# Reading the interface between a minibinder and CusR

The surface that the binder covered on CusR, a bacterial transcriptional regulator, was built from helices and their adjoining loops. It offered a patch of leucine and isoleucine side chains and a neighbouring aromatic patch, with arginines and a lysine at the margins. The 73-residue starting binder lay across it, mainly using its second and third helices.

Target sequence: MGQGADDYLTKPFDGRELTARIAVLLRRPTVLLPIDVLKVGDIELDAKAHKVTRGGSLVSLLPKEFALLEFFMRNAGQYFPAEKLLAHVWPSESDSTVEALTSCIKRLRQKIDYSGSESVIKNVRGAGYGLFVENQNS

Starting binder: SLEEALRRFVEEYKRTGDIERAAENFLREARRQGIDERYYRRHFGNMLYNILGFGFSPEEAYENTVRAIRANQ

Modelled complex:
């Protein structure tokens, strides 16, 4: 029997159903769930509103760019090979390629990085891509 | 510690297949340890997001979450 149940909540941008399911598991139906609003350094992402700011300024992202950033922010401080990003972030995109991922990361960097600063999205050969935002003052 | 409570969640979930009971037990344990509520809800929520949203195995979701916890220390 061919059922399409294996892709129920892995779309690039719609996390509202997932958030509700997780709220039930957390045994807390409160309106203030910290998993909806993410902060890494001065980047803020509101998964419910699909809104991103860097240093308080609004950043306009396309759906795939948003999904990548959200994934990195939920898993900050570590690297993921391109194949893992394709498998876990864009699984509903049957024709996603490493070239498409690379182009998306380039556009994401152009939108969130400060001019003259090193990109917050690092790439290390053999390890992949990761989000690293400097948040120390000492 | 939060990491130990998360590991116990993964072990229980793998053993029983009952994510709701494992989550309930995790929350009880985190509260018993006196871990700040926003802190354990954030990391446990992100771990659940890895499992249910990104399709990681419970073990991989645990590893991703522990790395994120340590990266913020």

All structures and effects described here came from computational prediction, and none was measured. A script chose the substitutions, and each design was made from and compared with the current lead, the best design up to that point. Substitutions always refer to the binder.

## Leu48→Lys/Phe56→Tyr

Binder Leu48, in helix 3, rested against target Ile22 and Leu25, while Phe56, in the following loop, lay on target Phe71 and His88. The pair of substitutions was expected to lower affinity sharply, and the starting binder remained the lead.

No reliable bound structure emerged. Burying a charged lysine among aliphatic side chains is costly and was a plausible cause, but the added tyrosine hydroxyl could also have contributed.

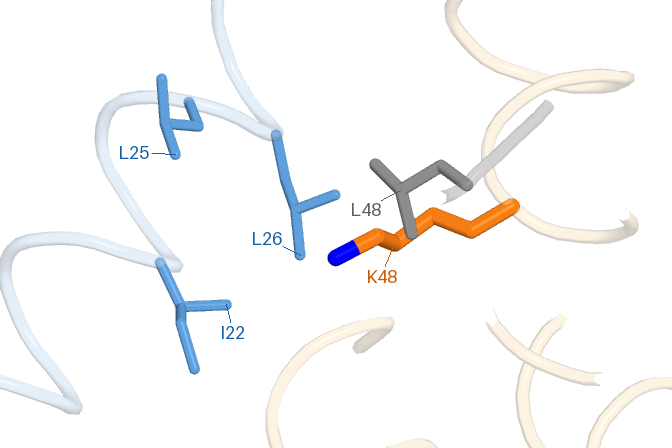
Leu48→Lys near target Ile22, Leu25 and Leu26, with the old side chain in gray, the new one in orange and target residues in blue. These views use one predicted model apiece and draw its polar contacts as dashes; only those that persist from model to model count as bonds in the text.

## Leu48→Pro/Gly55→Lys

This design again replaced the leucine facing target Ile22 and Leu25, along with loop residue Gly55, which grazed target His88. It was predicted to bind far more loosely than the current lead and was dropped.

Its placement on the target was uncertain. Proline disrupts helical hydrogen bonding, and a loop glycine often adopts angles that other residues resist, so either change could have distorted the binder. Both designs that removed Leu48 also gave up its hydrophobic packing.

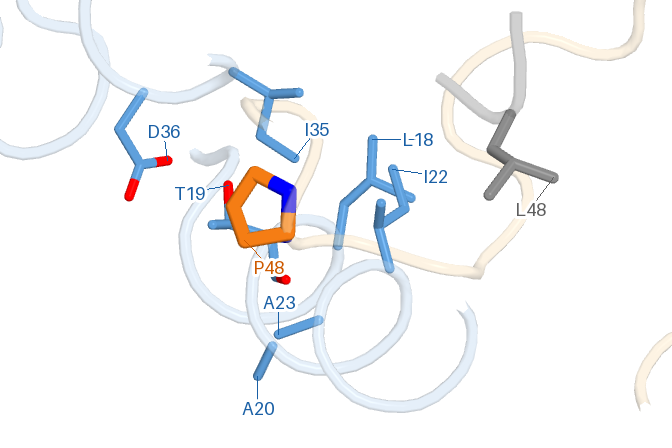
Leu48→Pro, laid onto the earlier design's pose, with target residues including Leu18, Ile22 and Ile35.

## Arg38→Ile/Ala68→Trp

Binder Arg38, in helix 3, had no consistent partner, and Ala68 only brushed target Gln78. In this binder, the two substitutions did not appreciably alter predicted binding, so the lead stayed.

Ile38 just reached target Pro34, Trp68 lay against target Asn75 and Ala76, and binder Tyr49 picked up target Glu70. Extra contact at these largely polar edges apparently offered little net benefit.

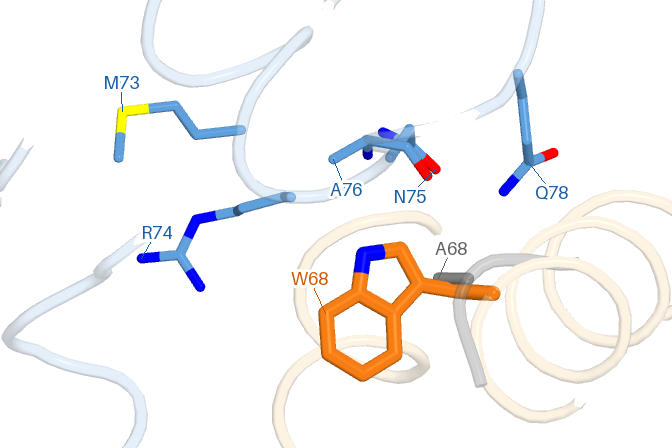
Ala68→Trp beside target Asn75, Ala76 and Gln78.

## Leu52→Tyr/Ala68→Gly

Binder Leu52, in helix 3, sat against target Leu18, and Ala68 was at the fringe near target Gln78. With tyrosine and glycine in their places, the binder was predicted to bind less tightly and was set aside.

The model gave no dependable pose. Tyrosine may have fitted poorly where leucine had been, or glycine may have loosened the binder's own fold.

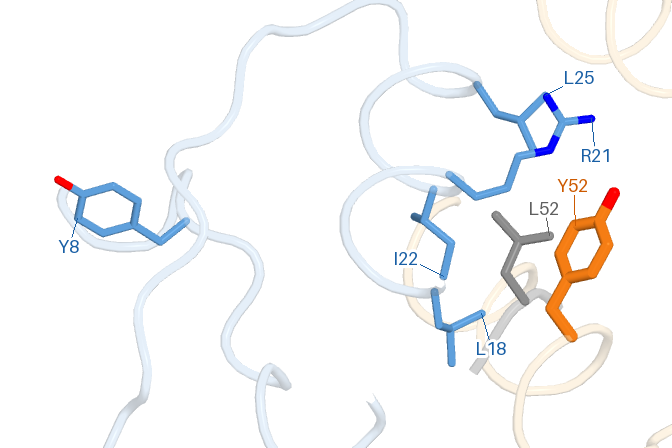
Leu52→Tyr near target Leu18, Arg21, Ile22 and Leu25.

## Glu24→Gln

Binder Glu24, in helix 2, formed a salt bridge with target Arg27. Computed binding was essentially unaffected by the change to glutamine, and the lead was unchanged.

Gln24 lay along the same arginine and hydrogen-bonded both to it and to the backbone of target Leu25. Neutral polar contacts seemed able to stand in for the charge pair.

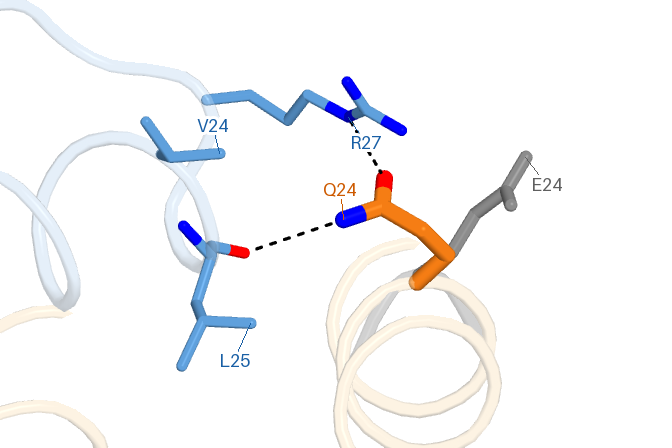
Glu24→Gln next to target Leu25 and Arg27.

## Asn50→His/Glu60→Arg

Binder Asn50, in helix 3, hydrogen-bonded to target Asn75, and Glu60, in helix 4, paired with target Lys84. Replacing both was expected to lower affinity, and the design was not kept.

The complex could not be modelled with confidence. Arginine would have brought a positive charge toward the lysine, and histidine might not have reproduced the asparagine's hydrogen bond. Their effects could not be separated.

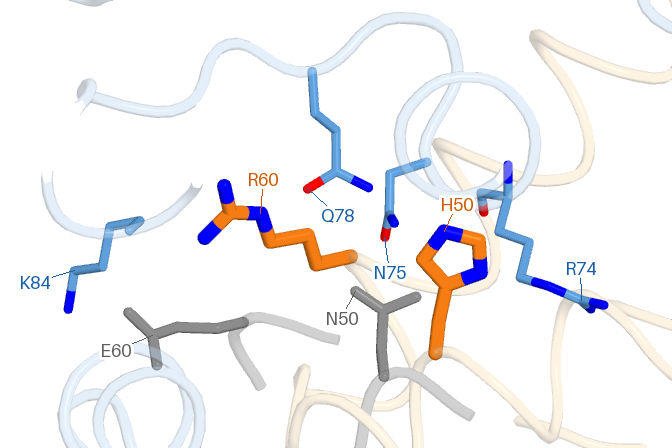
Asn50→His/Glu60→Arg with target Arg74, Asn75, Gln78 and Lys84.

## Phe54→Trp

Binder Phe54, at the end of helix 3, lay against target Phe71 and made a backbone hydrogen bond with target His88. The tryptophan design was predicted to be far tighter and became the current lead.

Trp54 preserved both interactions while packing against target Glu70, Arg74, His88 and Val89. The larger indole ring probably filled a hollow that phenylalanine had only partly occupied. Because it was the sole substitution, the gain could be assigned to it.

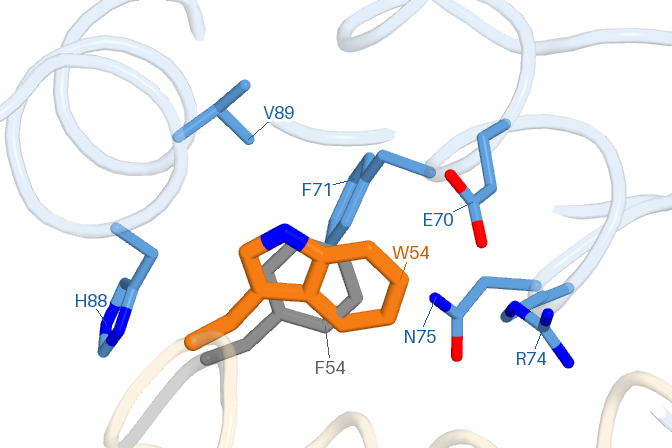
Phe54→Trp among target Glu70, Phe71, Arg74, His88 and Val89.

## Ile19→Val/Arg41→Leu

Binder Ile19, in helix 2, touched target Leu25. Arg41, in helix 3, hydrogen-bonded to the backbone of target Leu26 but also pressed against the like-charged target Arg28. Together the substitutions boosted predicted binding, and this design took over as lead.

Val19 still met Leu25, while Leu41 nestled against target Leu26 and Pro34. Elsewhere, binder Tyr49, Leu52 and Trp54 reached target Phe13, Arg21 and Pro12, respectively, though Leu48 lost target Leu26. Trading charge repulsion for hydrophobic contact was a likely explanation, but neither substitution was tested alone.

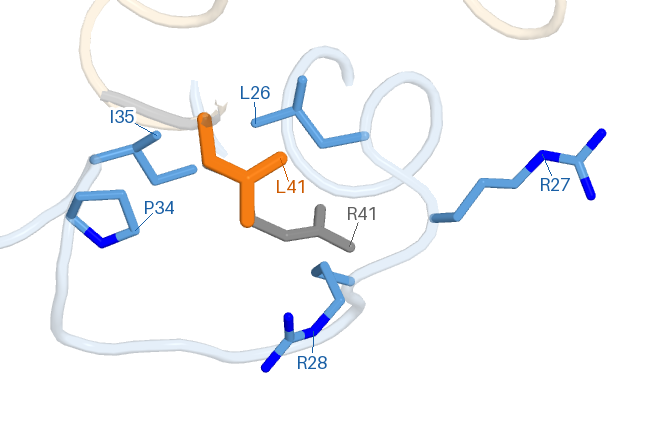
Arg41→Leu near target Leu26, Arg28 and Pro34.

## Leu41→Met/Trp54→Thr

Binder Leu41 covered target Leu26 and Pro34, and Trp54 now spanned target Pro12, Phe13, Phe71, Arg74, His88 and Val89. With both replaced, the binder appeared in the model to bind much less tightly, and the lead stood.

Met41 retained the leucine's partners and added target Arg28. Thr54 kept the backbone hydrogen bond but reached only Phe71 and His88. An emptied hollow was the likelier cause, consistent with the earlier preference for tryptophan over phenylalanine, although methionine may have played a part.

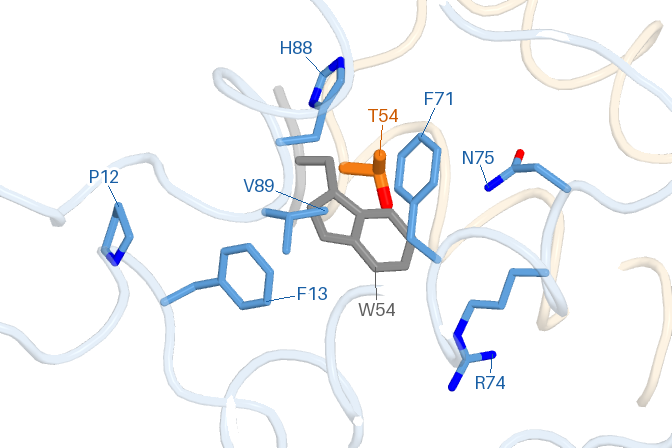
Trp54→Thr with target Pro12, Phe13, Phe71, Arg74, His88 and Val89.

## Asn46→Lys/Ala71→Gln

Binder Asn46, in helix 3, lay against target Arg74 and hydrogen-bonded to it, while Ala71 contacted target Gly77. Predicted binding suffered with this pair, which was not carried forward.

Lys46 only skimmed target Ile35 and Arg74, and Gln71 made little contact with Gly77. Binder Tyr49 also lost a hydrogen bond to target Thr19. A positive amine is a poor partner for arginine, which may explain part of the decline.

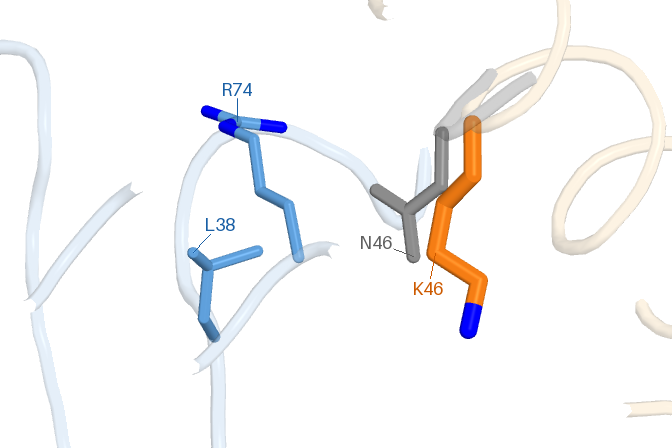
Asn46→Lys near target Leu38 and Arg74.

## Ala23→Ser/Glu37→Gln

Binder Ala23, in helix 2, lightly touched target Leu25, and Glu37, in helix 3, formed a salt bridge with target Arg28. These substitutions were expected to lower affinity, leaving the lead in place.

Ser23 stayed marginally in touch with Leu25, and Gln37 held Arg28 through a hydrogen bond. Binder Leu27 lost contact with target Arg27. The charge may have mattered more here than at position 24, or serine may have suited its helix and hydrophobic neighbour less well than alanine.

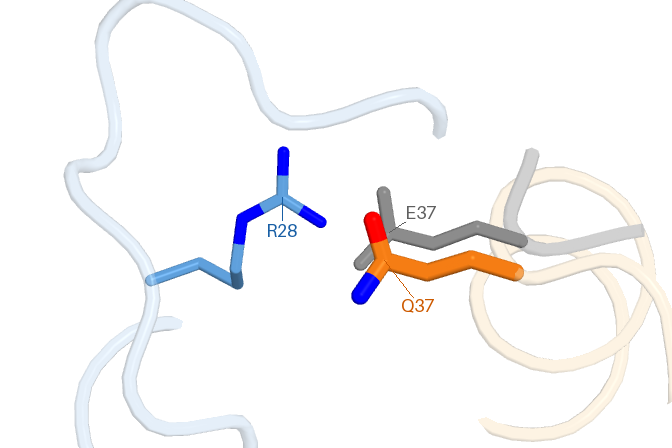
Glu37→Gln facing target Arg28.

## Phe56→Trp

In the current lead, binder Phe56 lay against target Phe71, Lys84 and His88. The tryptophan version was predicted to be much looser and was discarded.

Trp56 kept Phe71 and His88 and reached target Asn75 and Phe80, but its neighbours shifted. Binder Trp54 lost target Arg74, Asn64 lost Phe80, and Tyr49 exchanged its hydrogen bond with target Thr19 for one with Lys11. The bulky ring may have crowded the site, though the contacts alone did not explain so large a drop.

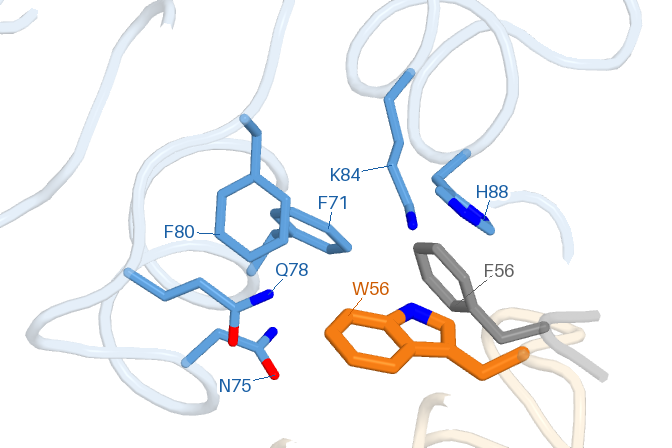
Phe56→Trp among target Phe71, Asn75, Phe80, Lys84 and His88.

## Leu41→Phe/Arg42→Ala

Binder Leu41 contacted target Leu26 and Pro34, and the adjacent Arg42 also leaned on Pro34. The double substitution reduced predicted binding and was not retained.

Phe41 kept Leu26 but met target Arg28 in place of Pro34, while Ala42 still touched the proline. The rigid ring may have fitted less well than leucine, or the long arginine side chain may have been missed.

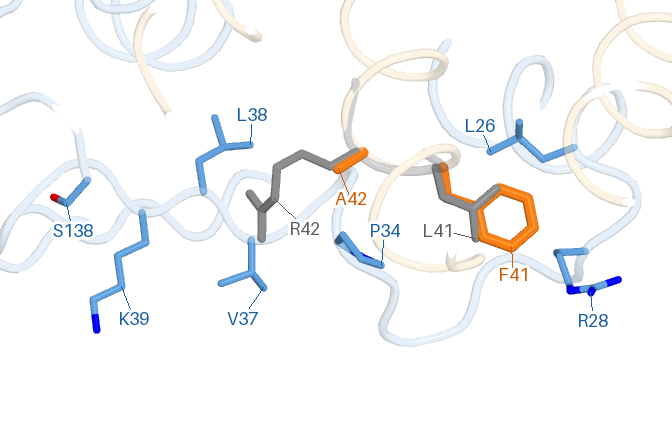
Leu41→Phe/Arg42→Ala near target Leu26, Arg28 and Pro34.

## Glu20→Asp/Phe56→Met

Binder Glu20, in helix 2, rested on target Leu25, and Phe56 on target Phe71, Lys84 and His88. With aspartate and methionine, the binder was predicted to bind more tightly, making this the new lead.

Asp20 kept Leu25 and gained a salt bridge with target Arg27. Met56 settled against target Phe71 and Phe80, and binder Asn46 added a hydrogen bond to the backbone of target Arg74. The new charge pair, methionine's flexibility, or both could have helped. Notably, Trp54 lost Arg74 and Asn64 lost Phe80, just as with Phe56→Trp, so those losses were not in themselves signs of weaker predicted binding.

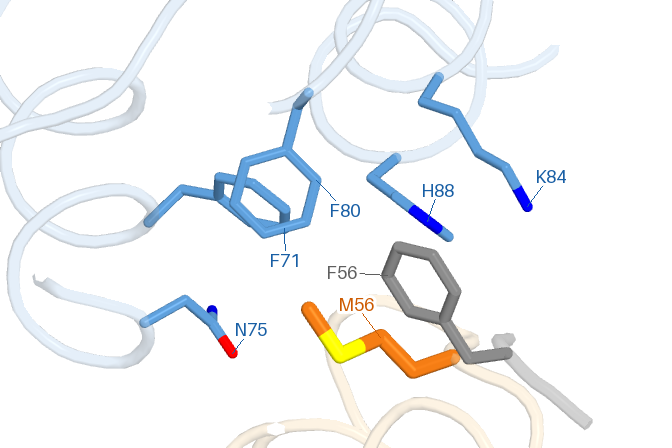
Phe56→Met with target Phe71, Phe80, Lys84 and His88.

## Gly53→Ile

Binder Gly53, in helix 3, lay just within reach of target Pro12, Phe13 and Leu18. On changing it to isoleucine, computed binding suffered greatly, and the lead was kept.

Ile53 packed against Leu18, but binder Tyr49 lost its hydrogen bond to target Lys11. Farther away, binder Ala23 and Arg38 parted from target Leu25 and Pro34. This pattern suggested that the branched side chain had wedged apart surfaces that glycine allowed to meet.

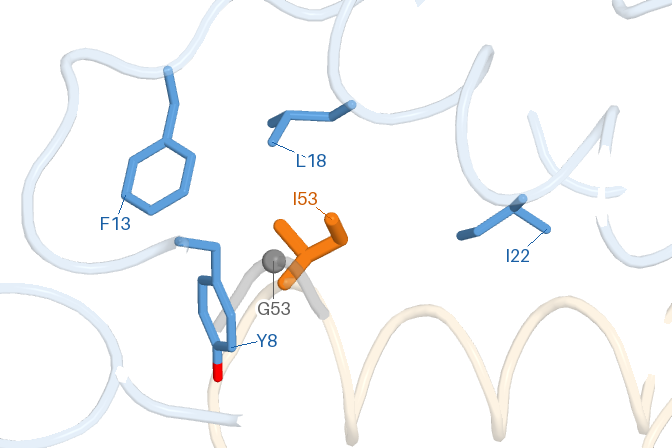
Gly53→Ile near target Phe13, Leu18 and Ile22.

## Asp20→Glu/Gly45→Glu

Binder Asp20 touched target Leu25 and paired with target Arg27, while Gly45, in helix 3, sat close to target Ile22, Leu26 and Ile35. Glutamate at both positions was expected to lower affinity severely, and the design was dropped.

Glu20 lacked the salt bridge, and Glu45 pushed against target Leu26, Leu33 and Ile35. Binder Ala23 and Arg38 again lost their partners. Since earlier leads had carried Glu20, a carboxylate forced into a tight hydrophobic spot was the more probable cause, though it was not isolated.

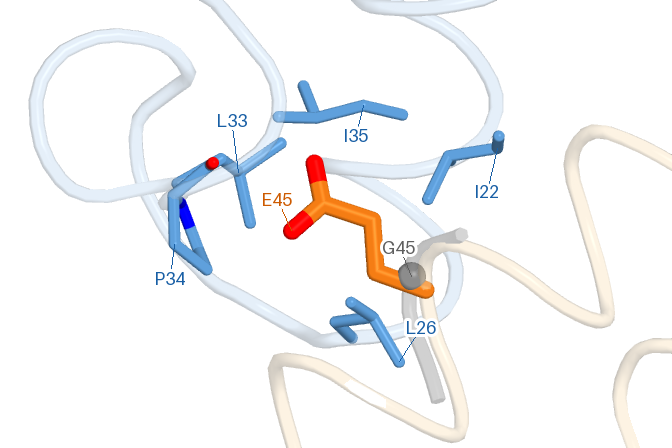
Gly45→Glu among target Ile22, Leu26, Leu33 and Ile35.

## The overall best design

The best design carried Ile19→Val/Glu20→Asp/Arg41→Leu/Phe54→Trp/Phe56→Met. Its interface was modelled with confidence, and it was predicted to bind far better than the starting binder.

Final binder: SLEEALRRFVEEYKRTGDVDRAAENFLREARRQGIDERYYLRHFGNMLYNILGWGMSPEEAYENTVRAIRANQ

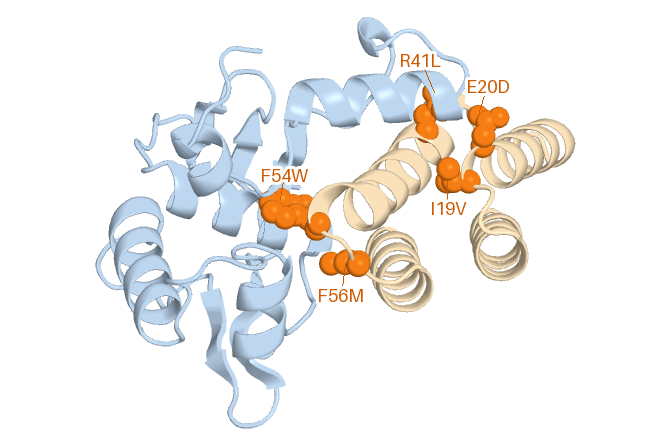
The final complex, with the target in pale blue, the binder in pale orange and the side chains that differ from the start as orange spheres.

## What this target wants from a binder

The predictions most clearly favored tryptophan at binder position 54, filling the hollow around target Phe71, His88 and Val89. Nearby, the best design used a flexible methionine at position 56, where tryptophan fared badly.

Along target Leu18, Ile22, Leu25 and Leu26, the favored designs presented hydrophobic side chains at binder positions 19, 27, 41, 44, 48 and 52, with leucine at 41 and 48. Tyr49 bridged this patch and target Arg74. Glycine was preferred at the close approaches of positions 45 and 53, although the evidence at 45 came from a paired substitution.

At the margins, the predictions favored acidic or neutral polar partners: binder Asp20 and either glutamate or glutamine at 24 for target Arg27, Glu37 for Arg28, Asn46 for Arg74, Asn50 for Asn75, and Glu60 for Lys84. Most of these preferences also rested on paired substitutions. The predictions argued against positive charge facing those basic residues, charge or proline in the hydrophobic face of helix 3, a small side chain at 54, and extra bulk at 45, 53 or 56.